Scientist: The target is a bacterial SnoaL-like domain-containing protein: MAGLNKEILRQANAAISAGDHEGFLSFCADDIVWSTVGGETLRGKEAVRAWMAGEYTKPPEFDVQEMIEDGDFVVAIGTIATEENGAKIANSYCDVWSVKNGRLAQLRAFVIKDSERSN

The starting minibinder is: SPEGEKRRREERLVALIELAQAYAEAGDFARADQYLQQHKEEVARTPPEEREIHEFAGASEGRQIERAREAHRRRQQQ

Structure prediction before any mutation:
């Protein structure tokens, strides 16, 4: 059974899939911290809004395979397609979200390029 | 206990959203709408300080159901 924090993340992800950036932001804390490990850290809704306007002009292709809630944390594990030099790249991802007062407060995202199978 | 009662309220509210989503996925939009309405009524009975996040989640589910309804209608017109 999904808890409230899992449901919040499910709805926020559904907003991203639908291209509904303001819907996603409505689930976020005002002081949200959005970081990709090894990449950028975005602080505050305005930084995230600007990033999504530039990077999510088309909804990202992602699939949530598992979601785990423990206290104030929700972890989503799945796949996400990214683009590198015009080519679609398959990745595995793990998003570690913290939830504060019913709002998404911090993301630490791990995105690792999938290896191609030779056979 | 107060914490236990809050958790039970949250579980009930989430279950209503999950039921609405499941019926929408099955194409039964009448039942999906029914459970979303029940969710609204239950939110109105929660302590005021707990309502806002449930209102957001309910509104977000409503938008998902409308997208699903429109997609279903388009498939039937093709």
């Amino acid at each position: 059974m999904a808890g409230l924090n899992k449901e919040i993340l499910r709805q926020a992800n559904a907003a991203i899939s639908a291209g509904d950036h303001e819907g996603f932001l409505s689930f976020c804390a005002d002081d949200i911290v959005w970081s990709t490990v090894g990449g950028e850290t975005l602080r505050g809704k305005e930084a995230v809004r600007a990033w999504m306007a530039g990077e999510y002009t088309k909804p990202p292709e992602f699939d949530v395979q598992e979601m785990i809630e423990d206290g104030d944390f929700v972890v989503a594990i799945g796949t996400i397609a990214t683009e590198e030099n015009g080519a679609k790249i398959a990745n595995s991802y793990c998003d570690v979200w913290s939830v504060k007062n019913g709002r998404l407060a911090q993301l630490r995202a791990f995105v690792i390029k999938d290896s191609e199978r030779s056979n | 206990s107060p914490e236990g009662e809050k958790r039970r309220r949250e579980e009930r509210l989430v279950a209503l959203i999950e039921l609405a989503q499941a019926y929408a996925e099955a194409g039964d939009f009448a039942r999906a709408d029914q459970y979303l309405q029940q969710h609204k009524e239950e939110v109105a009975r929660t302590p005021p300080e707990e309502r806002e996040i449930h209102e957001f989640a309910g509104a977000s589910e409503g938008r998902q159901i409308e997208r699903a309804r429109e997609a279903h209608r388009r498939r039937q017109q093709q």

All structures and binding effects here are computed, not measured.

The binder's H54 rests against target L4. Is H54W predicted to favour binding or disfavour it?

Colleague: Disfavour it. The mutant has no reliably predicted pose, so its contacts are unknown. Tryptophan may be too bulky for the space beside L4.

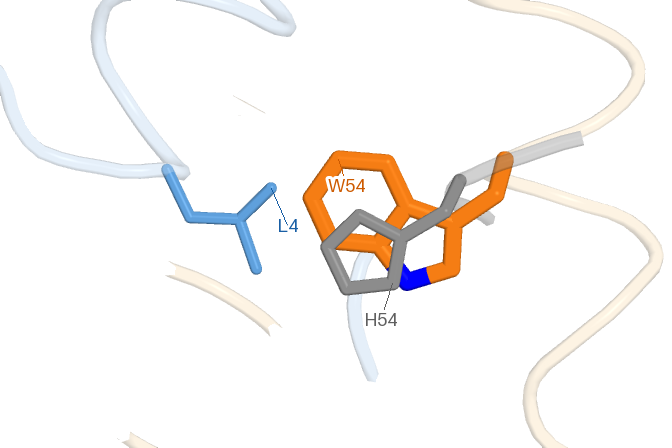
H54W near target L4, with the old side chain gray, the new one orange and target residues blue. These views use one predicted model apiece and draw its polar contacts as dashes; the description keeps to bonds found in a majority of the models.

Scientist: Binder E52 forms a salt bridge with target R103. Would you label E52A a gain, a loss or neutral for predicted binding?

Colleague: A loss, and again the binder's placement is uncertain. Alanine cannot pair with arginine, which suggests the bridge helps anchor the binder's third helix.

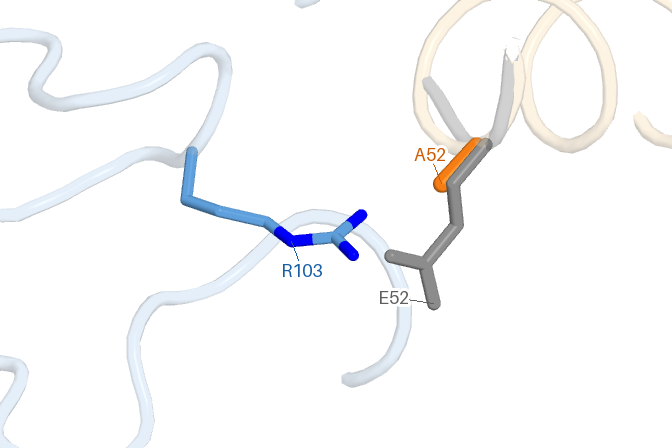
E52A laid onto the earlier design's pose, with target R103.

Scientist: Binder A57 only grazes target Q11 and F27. Gain, loss or no change from A57I?

Colleague: A large predicted gain, making this mutant the incumbent, the design that further swaps build on. Isoleucine packs against target E7, Q11 and F27, probably filling space that alanine leaves empty. Binder V14 also reaches target A2 and binder E18 pairs with target R10, although binder I53 leaves target G102.

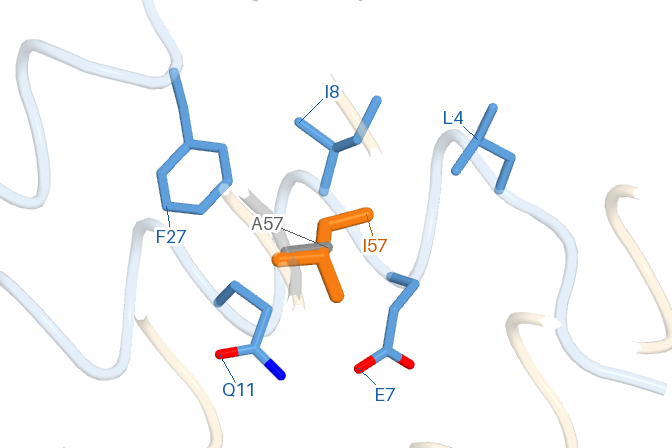
A57I among target L4, E7, I8, Q11 and F27.

Scientist: Binder I53 lies against target I8 and F27. Is I53E an improvement or a regression?

Colleague: A predicted regression. The new glutamate pairs with target R103, but binder E52 loses that bridge and binder I57 repacks. The swap seems to give up hydrophobic contact merely to trade one salt bridge for another.

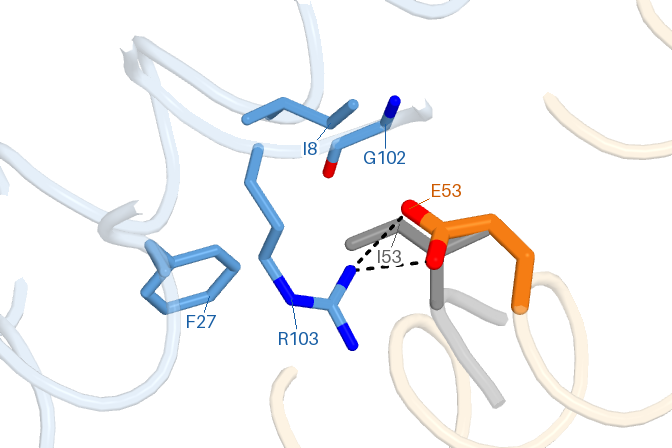
I53E with target I8, F27, G102 and R103.

Scientist: In the binder's first helix, Q21 brushes target R10. Does Q21H favour binding or disfavour it?

Colleague: Neither, the predictions suggest. Histidine hydrogen-bonds to R10, perhaps only replacing bonds to water. The incumbent stays.

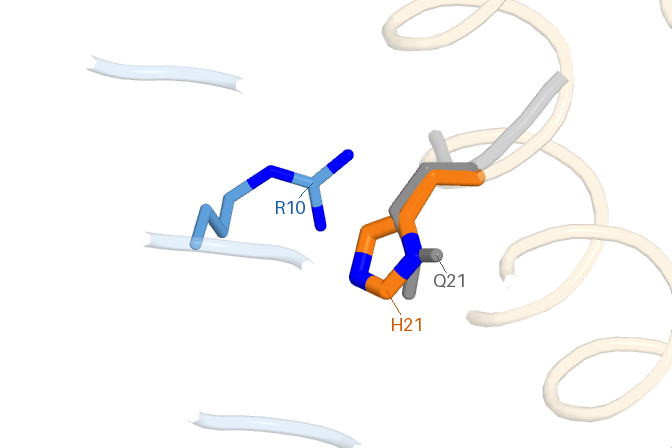
Q21H beside target R10.

Scientist: Binder E18 bridges to target R10 near the like-charged E7, while binder F56 contacts target S26, F27 and R103. How would you label E18A and F56I together?

Colleague: A predicted loss. A18 makes no lasting contact, and I56 keeps S26 and F27 but misses R103. Either the lost bridge or the altered packing could be responsible.

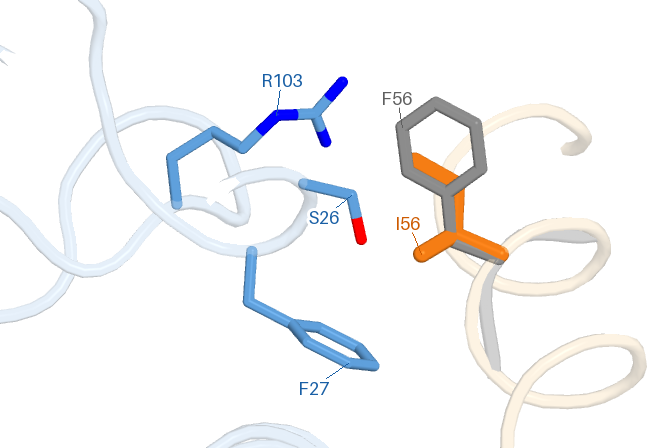
F56I with target S26, F27 and R103.

Scientist: Gain, loss or no change from F56L alone, replacing that same ring?

Colleague: A predicted gain, and the new incumbent. Leucine keeps only target F27, which binder I57 stops packing against. Its shape may suit the site better, but the contacts don't explain the gain.

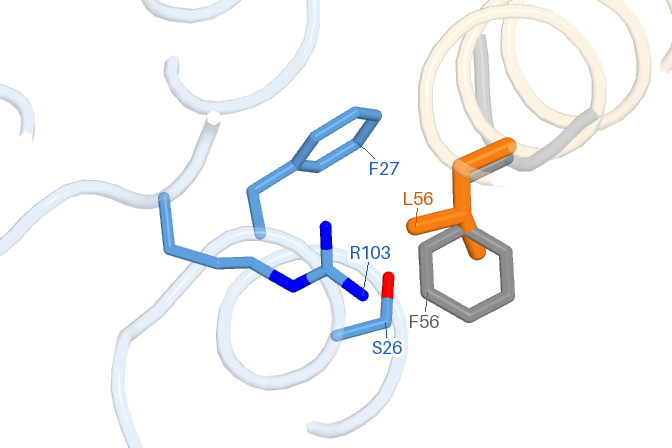
F56L with target S26, F27 and R103.

Scientist: Binder Q21 still just skims target R10. Is Q21H an improvement or a regression on this incumbent?

Colleague: Neither; predicted binding is on par, so glutamine stays. Histidine packs against R10 and hydrogen-bonds to it, while R10's salt bridge moves from binder E18 to binder E61. These changes may cancel out.

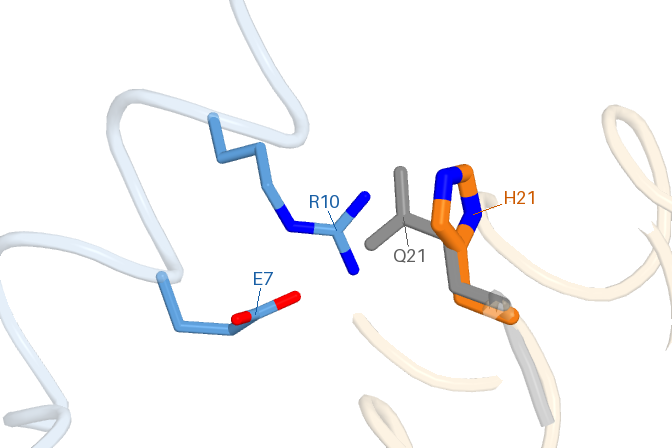
Q21H with target E7 and R10.

Scientist: Binder E18 pairs with target R10 but sits near the negative target E7. Does E18I favour binding or disfavour it?

Colleague: It is predicted to disfavour it. Isoleucine hardly reaches E7 and makes no bridge. A hydrophobic side chain probably fits these charged surroundings poorly.

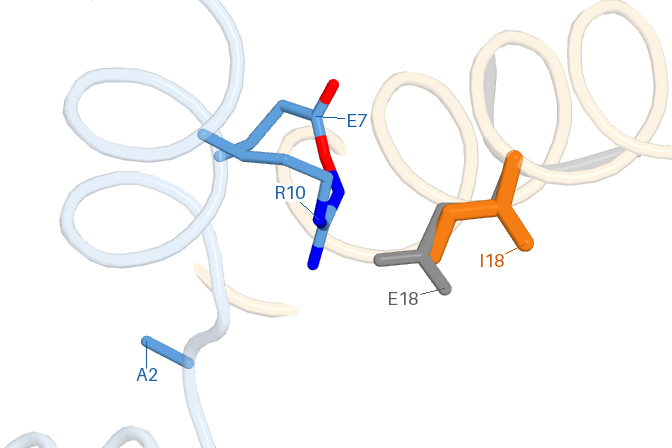
E18I with target A2, E7 and R10.

Scientist: K40, in the binder's second helix, has no persistent target contact. Is K40R a gain, a loss or neutral?

Colleague: Neutral in the predictions, so the incumbent stands. Binder E11 picks up target M1, but the arginine keeps the same charge and stays off the interface, likely explaining the indifference.

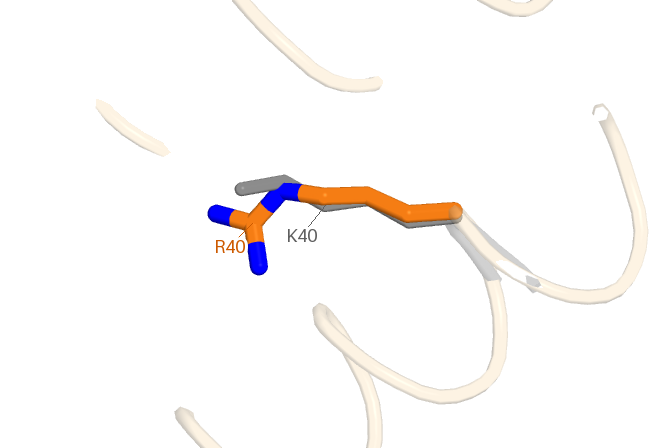
K40R, with no target residue close enough to draw.

Scientist: Binder E61 hydrogen-bonds to target Q11, near the like charge of target E7. Gain, loss or no change from E61M?

Colleague: No predicted change. Methionine only brushes Q11. Relief from repulsion may offset the lost hydrogen bond.

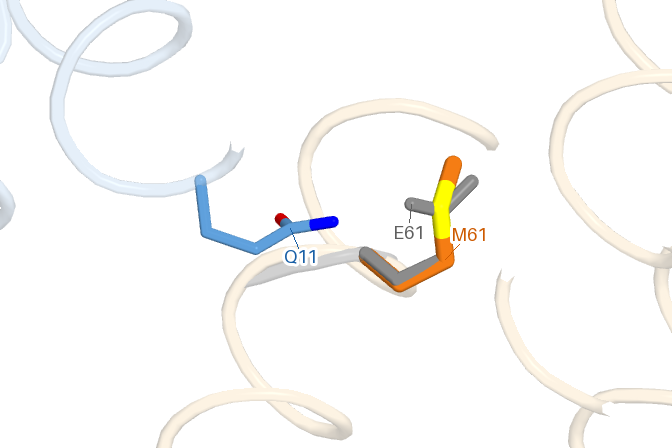
E61M beside target Q11.

Scientist: Binder I57 presses against target E7 and Q11. Does I57V improve on the incumbent or fall behind?

Colleague: Neither; it is predicted to bind on par. Valine lightly touches target E7, I8, Q11 and F27, so a smaller branched side chain apparently fills enough space. Isoleucine stays.

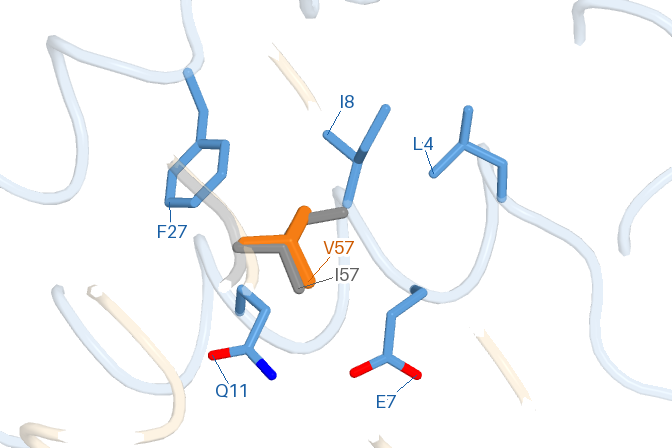
I57V among target L4, E7, I8, Q11 and F27.

Scientist: Binder E10 leans on target L4. Does E10A favour binding or disfavour it?

Colleague: Neither, as modelled. Alanine still contacts L4, suggesting that the carbons nearest the backbone suffice.

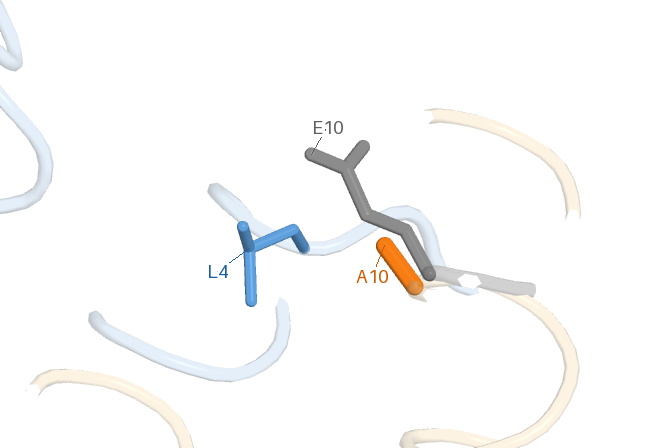
E10A beside target L4.

Scientist: How would you label E18Q, replacing the binder glutamate that bridges to target R10 near target E7?

Colleague: Neutral for predicted binding. Glutamine only skims target A2, E7 and R10. Both it and isoleucine remove the bridge and the repulsion, yet only isoleucine does worse, so polarity may matter more here than charge.

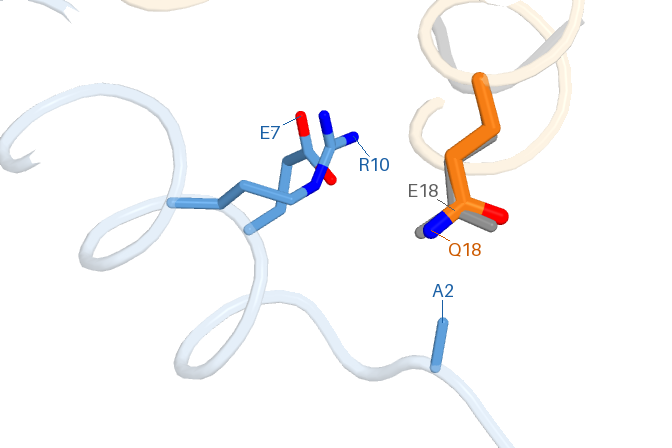
E18Q with target A2, E7 and R10.

Scientist: Binder I17 makes glancing contact with target E7 and Q11. Gain, loss or no change from I17V?

Colleague: No change is predicted. Valine grazes the same pair, so the extra methyl group seems to add little.

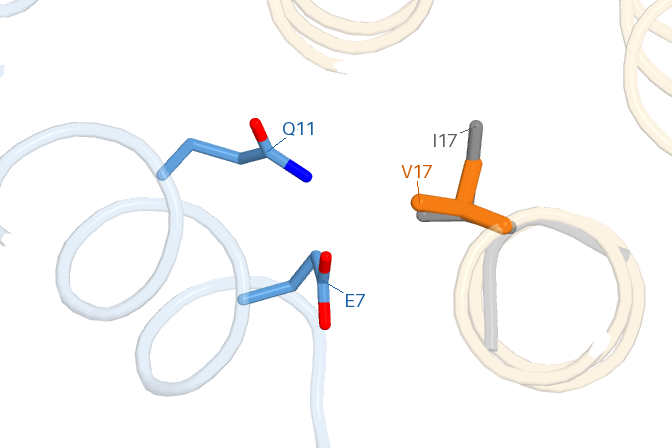
I17V with target E7 and Q11.

Scientist: Binder E61 still bonds to target Q11 near target E7. Is E61S an improvement or a regression?

Colleague: Neither, by prediction. Serine scarcely reaches Q11, but binder Q21 now hydrogen-bonds to it, possibly compensating. The F56L mutant remains the incumbent.

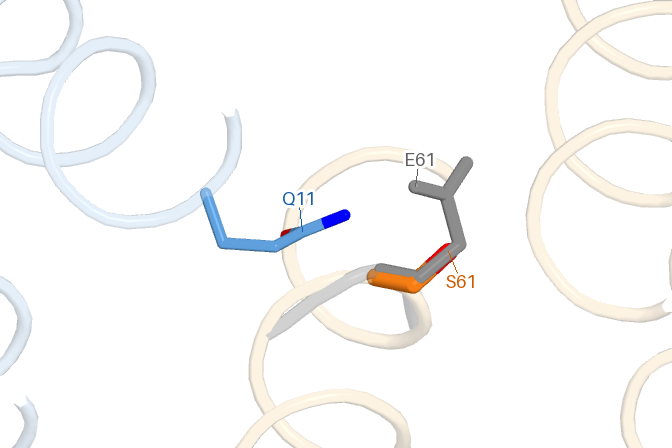
E61S beside target Q11.

Scientist: Does E61H, replacing that same glutamate, favour binding or disfavour it?

Colleague: It strongly disfavours predicted binding. Histidine hydrogen-bonds to target E7 and Q11, and binder L56 gains target S26. However, binder I57 loses its packing with target Q11, binder S60 loses target F27, and binder R63 loses its salt bridge to target D20. Unlike flexible methionine or small serine, the rigid ring may nudge the helix out of position.

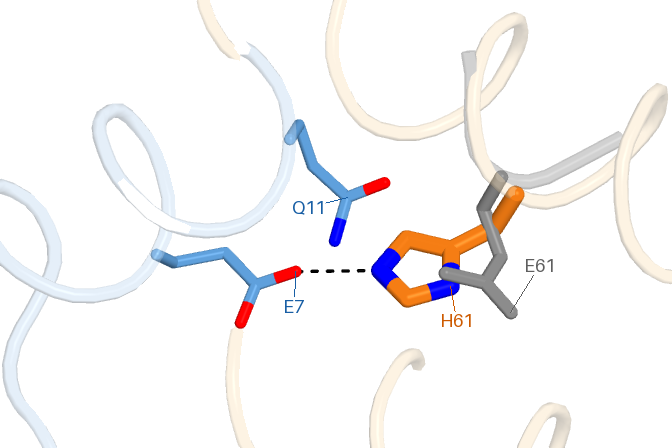
E61H with target E7 and Q11.

Scientist: Neither L19 nor K40 of the binder consistently touches the target. Are L19Q and K40R together a gain, a loss or neutral?

Colleague: A predicted gain, and both are kept. Neither new residue settles against the target, though binder Q21 gains a hydrogen bond to target E7. K40R alone is neutral, which points to L19Q or the combination. Any effect is presumably indirect, and the contacts leave its cause unclear.

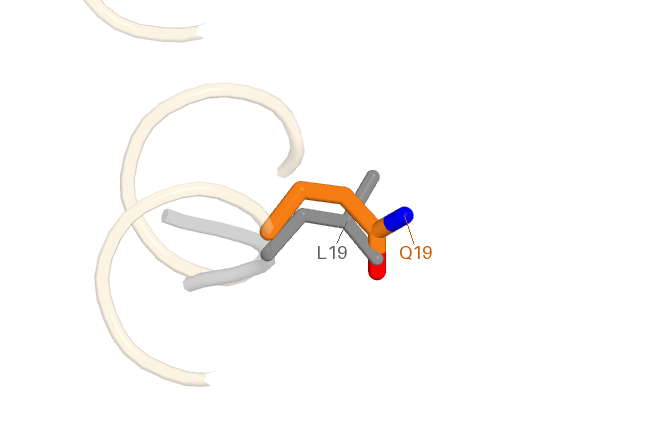
L19Q, with no target residue close enough to draw.

Scientist: Which design is best overall?

Colleague: The one carrying L19Q, K40R, F56L and A57I, which has a confidently modelled interface and is predicted to bind far better than the start: SPEGEKRRREERLVALIEQAQAYAEAGDFARADQYLQQHREEVARTPPEEREIHELIGASEGRQIERAREAHRRRQQQ

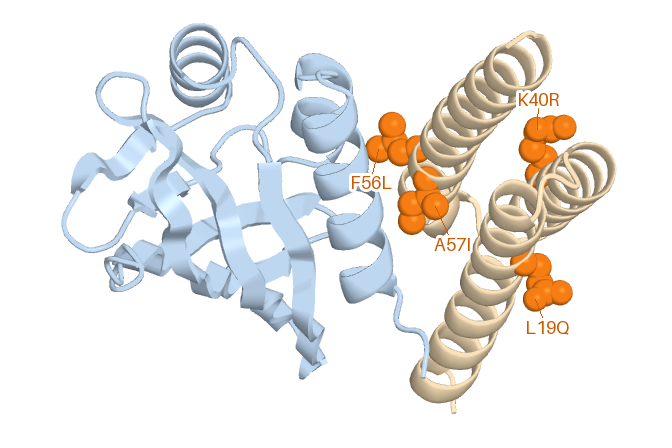
The final complex, with the target pale blue, the binder pale orange and side chains that differ from the start as orange spheres.

Scientist: What does this target want from a binder?

Colleague: The predictions favour a third helix with a hydrophobic centre, where binder I53, L56 and I57 gather around target F27. Position 57 does well with a branched side chain, isoleucine or valine, and leucine beats phenylalanine at 56. Binder E10, V14 and H54 cover target L4.

Polar contacts frame that centre. Binder E52 and R63 pair with target R103 and D20 respectively, while binder S60, E61 and Q64 hydrogen-bond to target Q11. Position 61 also tolerates methionine or serine, and position 18 appears to prefer a polar residue.

On the binder, the predictions argue against alanine at 52 or 57, glutamate at 53, tryptophan at 54, isoleucine at 18 and especially histidine at 61. They favour preserving the surrounding fit over adding a hydrogen bond or salt bridge that costs neighbouring residues their contacts.